User: The target is a Rap1a immunity protein domain-containing protein from Hyphomicrobiales, and the binder is a 64-residue minibinder.

Target sequence: MSGVPHANTIKKLAVAGALVLGINTAFASDNAGSPMTAGLVMEKMPLRERFSYVAGIVEGLAYARFRKDTAAKGGNDTSGMNCIYGWFYTDNTATMDTVEAAFRKYADRYPATLLAVLIKRKCGE

Starting binder: GKTFTAQLSPKAKKAVKEFSKAAKPLAALLKKKGVPPGELPPDDKKLVAYKKAKARVFYAFEYG

The predicted pose of the binder on its target:
Amino acid sequence: MSGVPHANTIKKLAVAGALVLGINTAFASDNAGSPMTAGLVMEKMPLRERFSYVAGIVEGLAYARFRKDTAAKGGNDTSGMNCIYGWFYTDNTATMDTVEAAFRKYADRYPATLLAVLIKRKCGE
Amino acid sequence: GKTFTAQLSPKAKKAVKEFSKAAKPLAALLKKKGVPPGELPPDDKKLVAYKKAKARVFYAFEYG
């Protein structure tokens, strides 16, 4: 009984992991041989899809940062996760302008790679 | 190419601002509790407000 994780914790951890893996699997499964590059996002996705796609990746990176920081500290550390949330949501239109400029400039790169770079600039590692 | 901001209708700009406002109390709650969003009760008022504001952004992008 003690040490058994709450069902909510296990479900949320599995969902976050499945989301990251599911994004990669879905792209490989649905568009084999046509990886989703930053340039394709800008060319092929309408505004709503671009926002939703980017927001999903950023929230996944925020959770991954929480996991990394918590492991390194040996206890809960939300500081990196909250910095990422603050970066993306406090001035979301300015942040999206920055993201889309980066996606156009580095069109052959993957969106998660570019978002990780922007997050590192703002929030460190 | 047009910036993300330049492509938003006035209704969508308002929805994005309200979403940003809803996200701040959620971030503060997560910091206070030391937990990710998935460990909050699903009926938590700040989580519910965040999800509603997010849905309004998607609705505004689709129809506004």

Where does the binder sit?

Reply: It covers a mostly helical site, where the target's L47, F51, Y85 and Y89 offer nonpolar surface among charged residues such as R48, E59 and D97. The binder's opening loop runs past target D97, its first helix lies along Y89 and T90, and its second helix faces R48 and F51. All structures and binding outcomes here are computed rather than measured.

User: Comparing each mutant with the working design, the best so far, what comes of Y to F at position 50 plus F to E at position 58?

Reply: Predicted affinity increases greatly, and both replacements enter the working design. In the second helix, binder Y50 hydrogen-bonds to target E59, whereas F50 rests against target Y89. Binder F58 lies against target F51 and S52; E58 keeps F51, reaches R48 and hydrogen-bonds to S52. Glutamate plausibly suits those polar neighbors, but neither replacement can take sole credit.

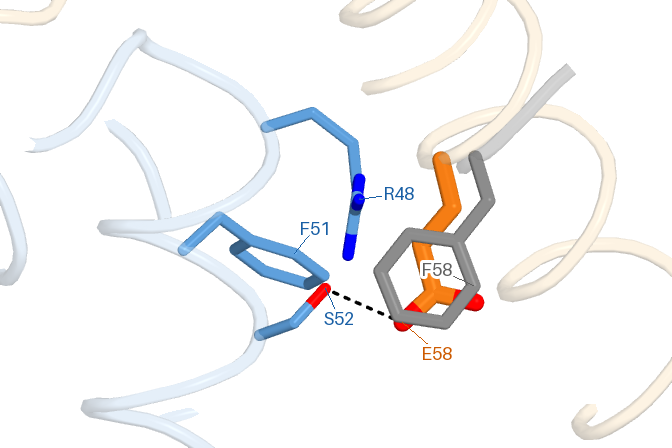
F to E at position 58, with the old side chain gray, the new one orange, and target R48, F51 and S52 blue. The close-ups each come from a single predicted structure, whose polar contacts are dashed; the text follows the consensus of the predictions, so the two can differ.

User: What about E to V at position 58?

Reply: This is a much poorer predicted binder, so E58 stays. Valine still touches target R48 and F51 but loses the hydrogen bond to S52, and binder K24 parts from target T90. The short, branched side chain may simply fail to reach S52.

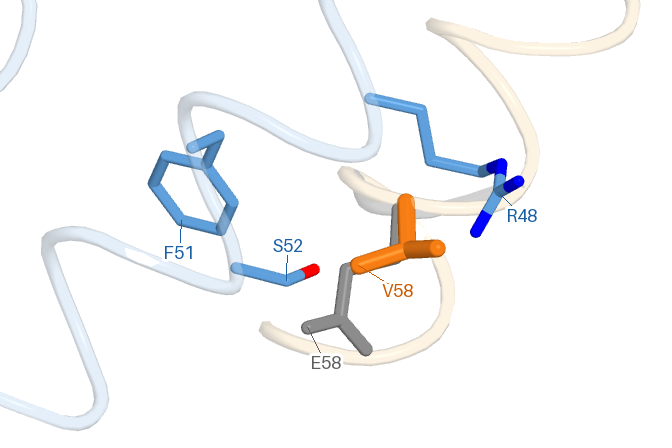
E to V at position 58, with target R48, F51 and S52.

User: And A to I at position 27?

Reply: It is computed to be favorable and is carried forward. Alanine in this first-helix position makes no steady target contact, while isoleucine reaches target N82 and Y85. Binder L30 also gains contact with target M81. The larger nonpolar side chain probably fills space that alanine leaves empty.

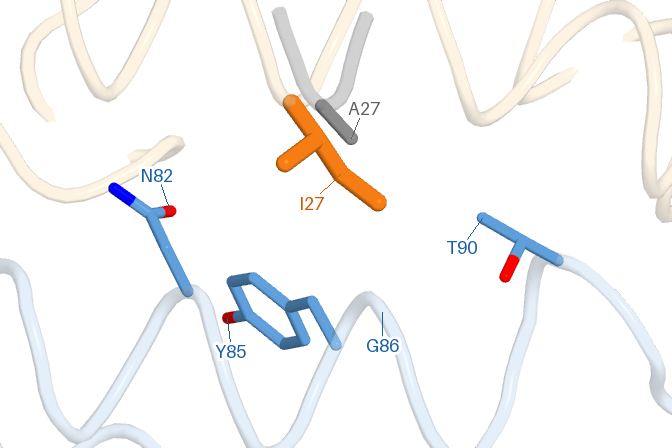
A to I at position 27, with target N82, Y85, G86 and T90.

User: How does T to R at position 3 fare with F to E at position 61?

Reply: The pair is predicted to be strongly deleterious and is dropped. In the opening loop, T3 only grazes target D97 and E100, while R3 forms a salt bridge with D97. In the second helix, F61 nestles against target L47, R48 and F51, but E61 holds no steady contact. Binder T5 also loses a hydrogen bond to target D97. Lost nonpolar packing at position 61 is a likely cause, though the replacements are not separated.

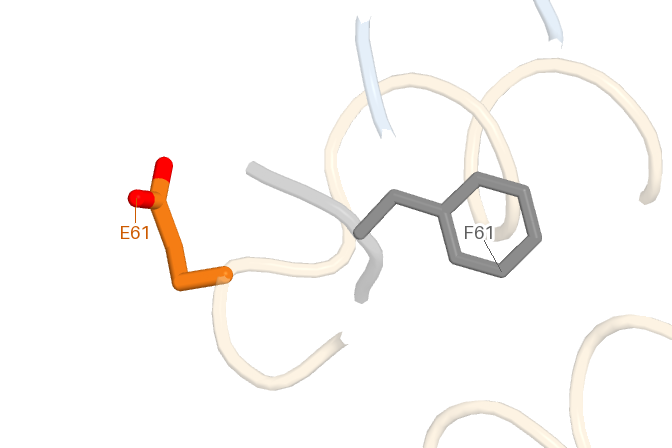
F to E at position 61, with the old binder laid onto the new pose and no target residue close enough to draw.

User: What does F to N at position 19 do?

Reply: Predicted affinity decreases sharply, and F19 remains. From the first helix, its ring meets target F51 and Y89, whereas asparagine merely brushes Y89 and N92. Binder L8, K24 and L30 lose contacts too. A small polar amide seems a poor partner for this aromatic patch.

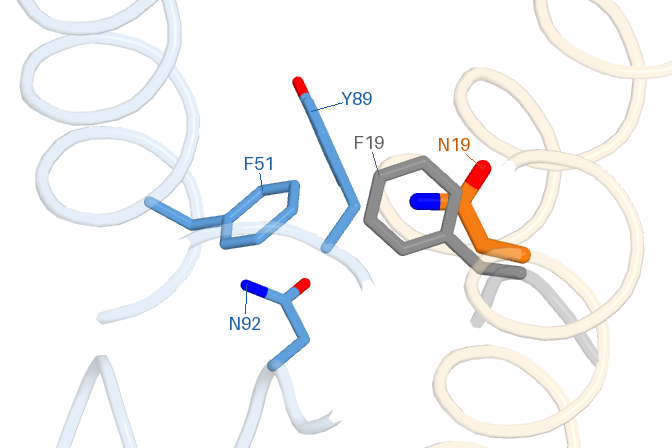
F to N at position 19, with target F51, Y89 and N92.

User: How about F to L at position 61?

Reply: This mutant is a better predicted binder and becomes the working design. Leucine touches the same target residues as phenylalanine, L47, R48 and F51, while binder L8 slips from target L47 and binder L30 from target M81. Leucine may fit more comfortably, but the contacts do not explain the gain.

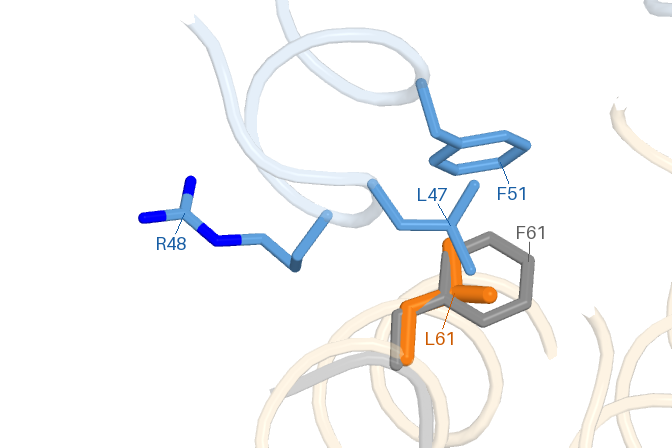
F to L at position 61, with target L47, R48 and F51.

User: What happens with F to P at position 19 and K to S at position 24?

Reply: Together they are predicted to be neutral, leaving the working design unchanged. Proline keeps target Y89 but gives up F51 and N92, and serine, also in the first helix, loses lysine's contact with target T90. New contacts may compensate: binder L30, F50 and K54 meet target M81, Y85 and Y89, respectively. Unlike asparagine, proline also keeps position 19 nonpolar.

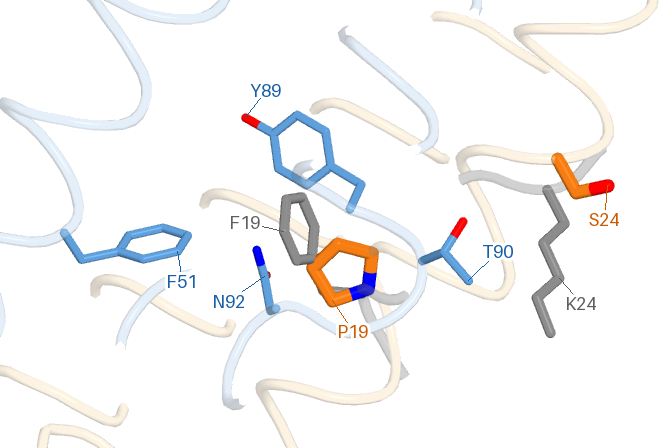
F to P at position 19 and K to S at position 24, with target F51, Y89, T90 and N92.

User: And L to Q at position 61?

Reply: That is computed to be highly unfavorable, so L61 stays. Glutamine still touches target L47 and R48 and adds a hydrogen bond to the R48 backbone, but it loses F51. The new bond apparently cannot make up for nonpolar cover over that ring.

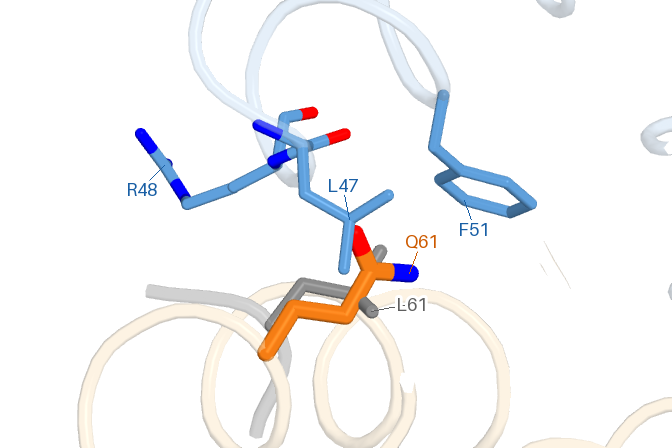
L to Q at position 61, with target L47, R48 and F51.

User: What of G to M at position 1 with S to Q at position 20?

Reply: Predicted affinity is about the same, and neither is kept. At the binder's tip, methionine leans on target R104, which glycine hardly reaches. In the first helix, S20 touches target T90 and hydrogen-bonds to the Y89 backbone; Q20 spans T90, D91 and N92 and bonds to the backbone of N92 and T93 instead. Binder V16 loses target N92, so gains and losses may cancel.

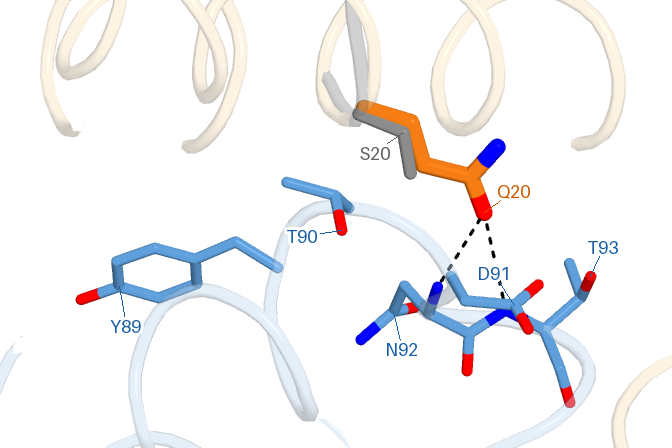
S to Q at position 20, with target Y89, T90, D91, N92 and T93.

User: How does E to D at position 62 compare?

Reply: It is predicted to be harmless but brings no gain, so E62 remains. Near the end of the second helix, either acid lies against target R48 and forms a salt bridge with it. The pairing appears to tolerate a shorter side chain.

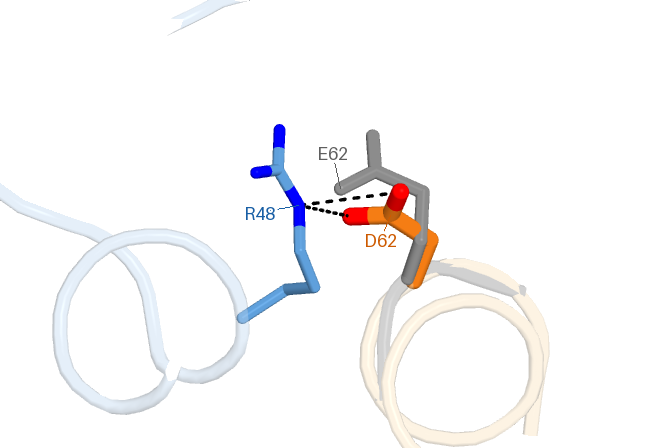
E to D at position 62, with target R48 and the old binder laid onto the new pose.

User: What about L to F at position 8?

Reply: The replacement is predicted to be very harmful and is set aside. Leucine, in the opening loop, only skims target L47 and T93. Phenylalanine presses against T93, while binder F4 loses that residue and binder V16 loses target N92. Despite added contacts from binder S20 and L30, the bulky ring may be crowding its neighbors out of place.

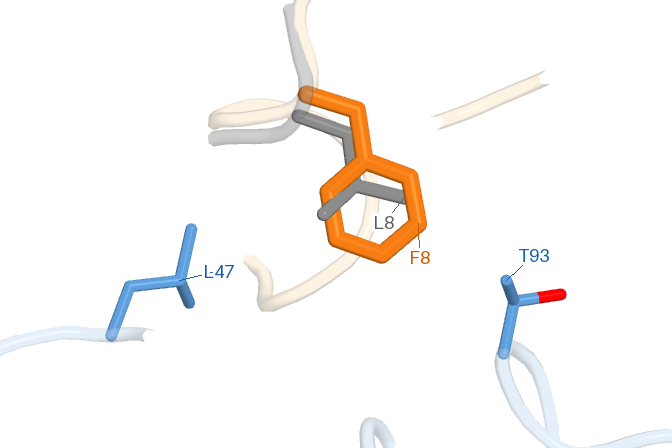
L to F at position 8, with target L47 and T93.

User: And K to P at position 45?

Reply: It is computed to be neutral and is not adopted. Neither residue has a lasting target contact from this second-helix position. Proline often disrupts helices, but no penalty is apparent here.

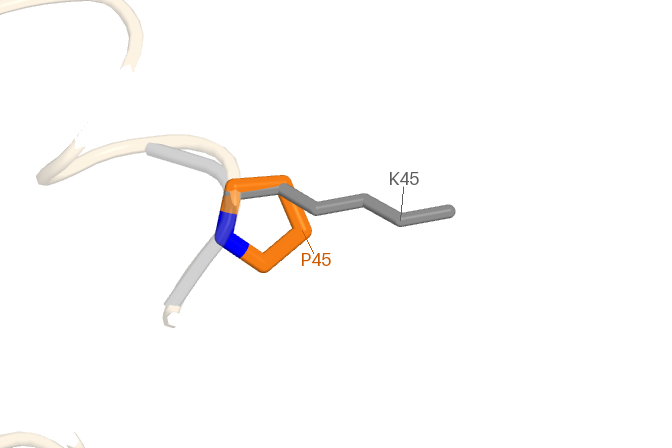
K to P at position 45, with no target residue close enough to draw.

User: What follows from G to N at position 1?

Reply: Predicted affinity is essentially unchanged, and glycine stays. Both residues make only glancing contact with target R104, suggesting that this end of the chain contributes little.

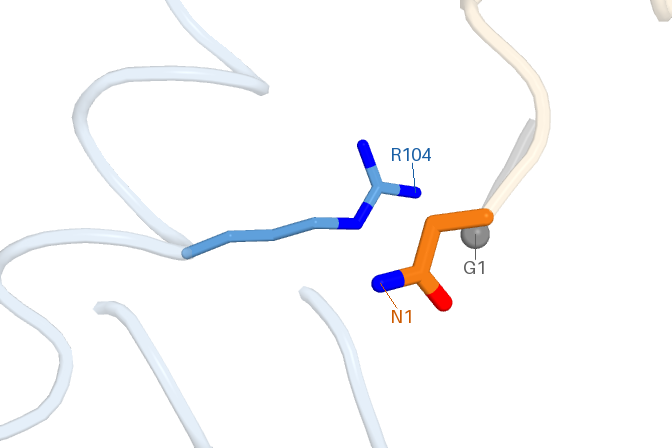
G to N at position 1, with target R104.

User: How about F to M at position 19 together with E to L at position 58?

Reply: The mutant is a comparable predicted binder, so the working design stands. Methionine preserves phenylalanine's contacts with target F51, Y89 and N92. Leucine keeps target R48 and F51 and, unlike valine, touches S52, though without glutamate's hydrogen bond. Reach may therefore matter more than that bond, although the paired replacement and shifted contacts at binder F4, Q7, L30 and K54 blur the comparison.

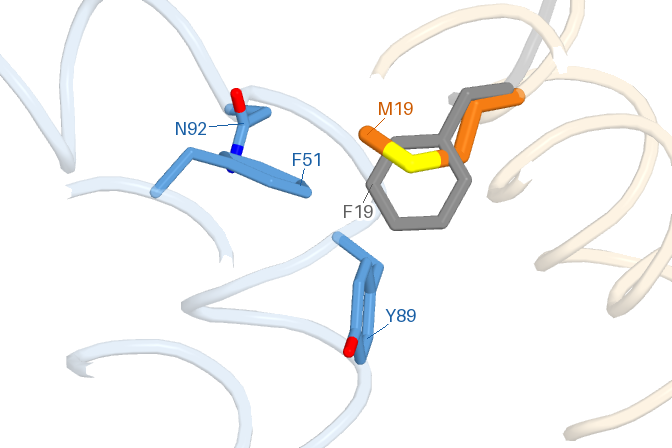
F to M at position 19, with target F51, Y89 and N92.

User: What does S to A at position 20 do?

Reply: Its predicted effect is neutral, and S20 is retained. Alanine still sits against target T90 but lacks the hydroxyl that bonds to the Y89 backbone. That bond seems dispensable, perhaps because water can satisfy the same groups.

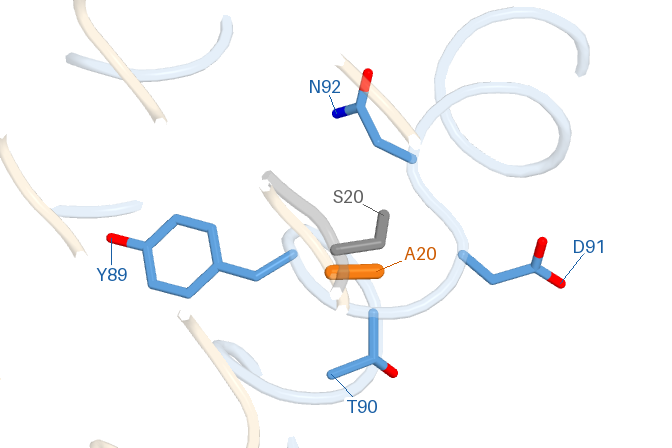
S to A at position 20, with target Y89, T90, D91 and N92.

User: And F to W at position 4?

Reply: Predicted affinity holds steady, so F4 stays. From the opening loop, either ring settles among target L47, F51, T93, M96, D97 and E100, and the binder's backbone keeps its hydrogen bond to D97. There appears to be room for a larger aromatic, but no reward for it.

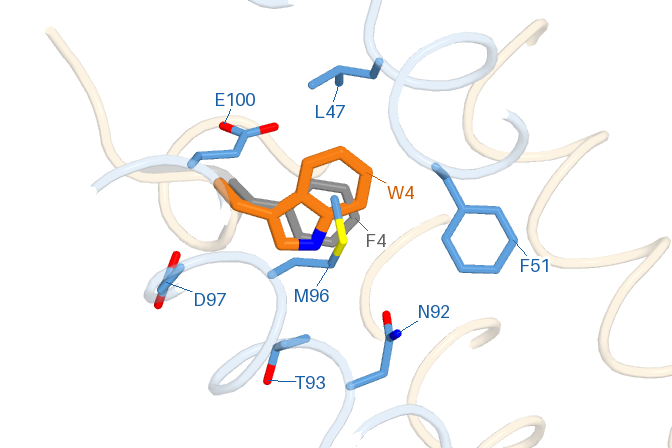
F to W at position 4, with target L47, F51, N92, T93, M96, D97 and E100.

User: What about T to L at position 3?

Reply: This is computed to be neutral and is not carried forward. Threonine and leucine both rest against target D97, so this loop contact does not seem to need a hydroxyl.

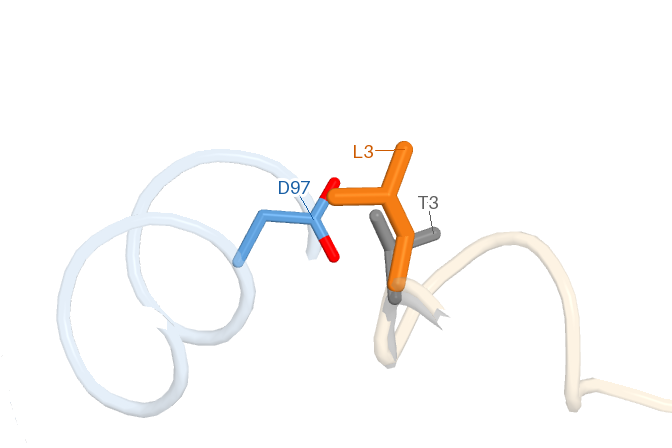
T to L at position 3, with target D97.

User: How does F to L at position 50 fare?

Reply: Leucine is predicted to be harmless but no better, and F50 remains. Both side chains meet target Y89, which suggests that aliphatic surface serves as well as a ring here.

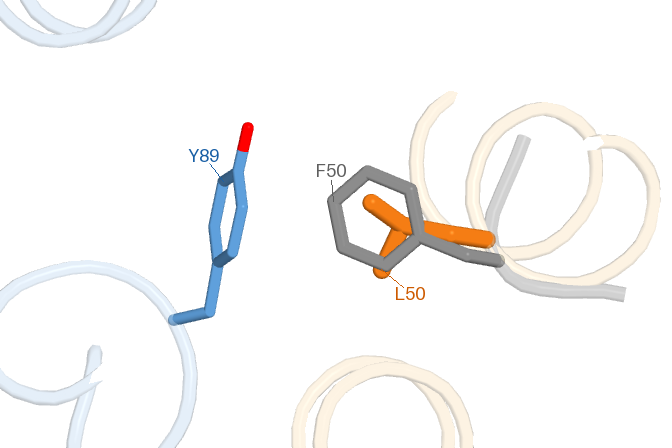
F to L at position 50, with target Y89.

User: Which design is best overall?

Reply: It is this working design: GKTFTAQLSPKAKKAVKEFSKAAKPLIALLKKKGVPPGELPPDDKKLVAFKKAKARVEYALEYG

It carries A to I at position 27, Y to F at position 50, F to E at position 58 and F to L at position 61. It is a far better predicted binder than the start, and its interface is modelled with confidence.

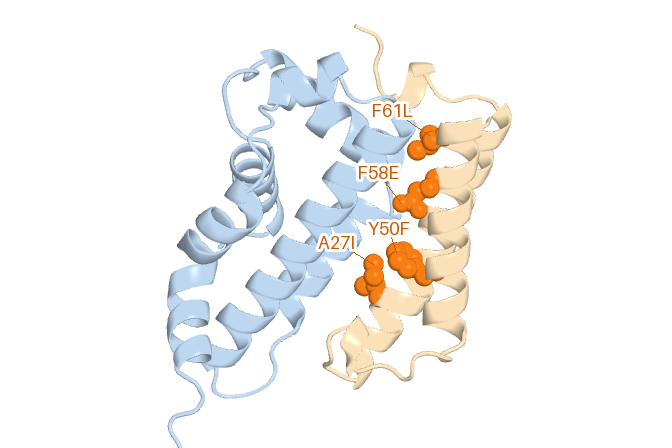
The whole final complex, with the target pale blue, the binder pale orange and side chains that differ from the start as orange spheres.

User: What does this target want from a binder?

Reply: The predictions favor nonpolar cover over target L47, F51, Y85 and Y89. On the binder, that means leucine at position 61, isoleucine at 27, phenylalanine or leucine at 50, and a nonpolar residue such as phenylalanine at 19. Either phenylalanine or tryptophan serves at the extensively contacting position 4.

Around that core, they favor a side chain at binder position 58 that reaches target S52, as glutamate does, and accept either acid at 62 beside target R48. Binder positions 1, 3, 20 and 45 appear tolerant, and extra contacts alone need not raise predicted affinity. The predictions disfavor polar side chains at 19 and 61, short, branched valine at 58, and a bulky ring at 8.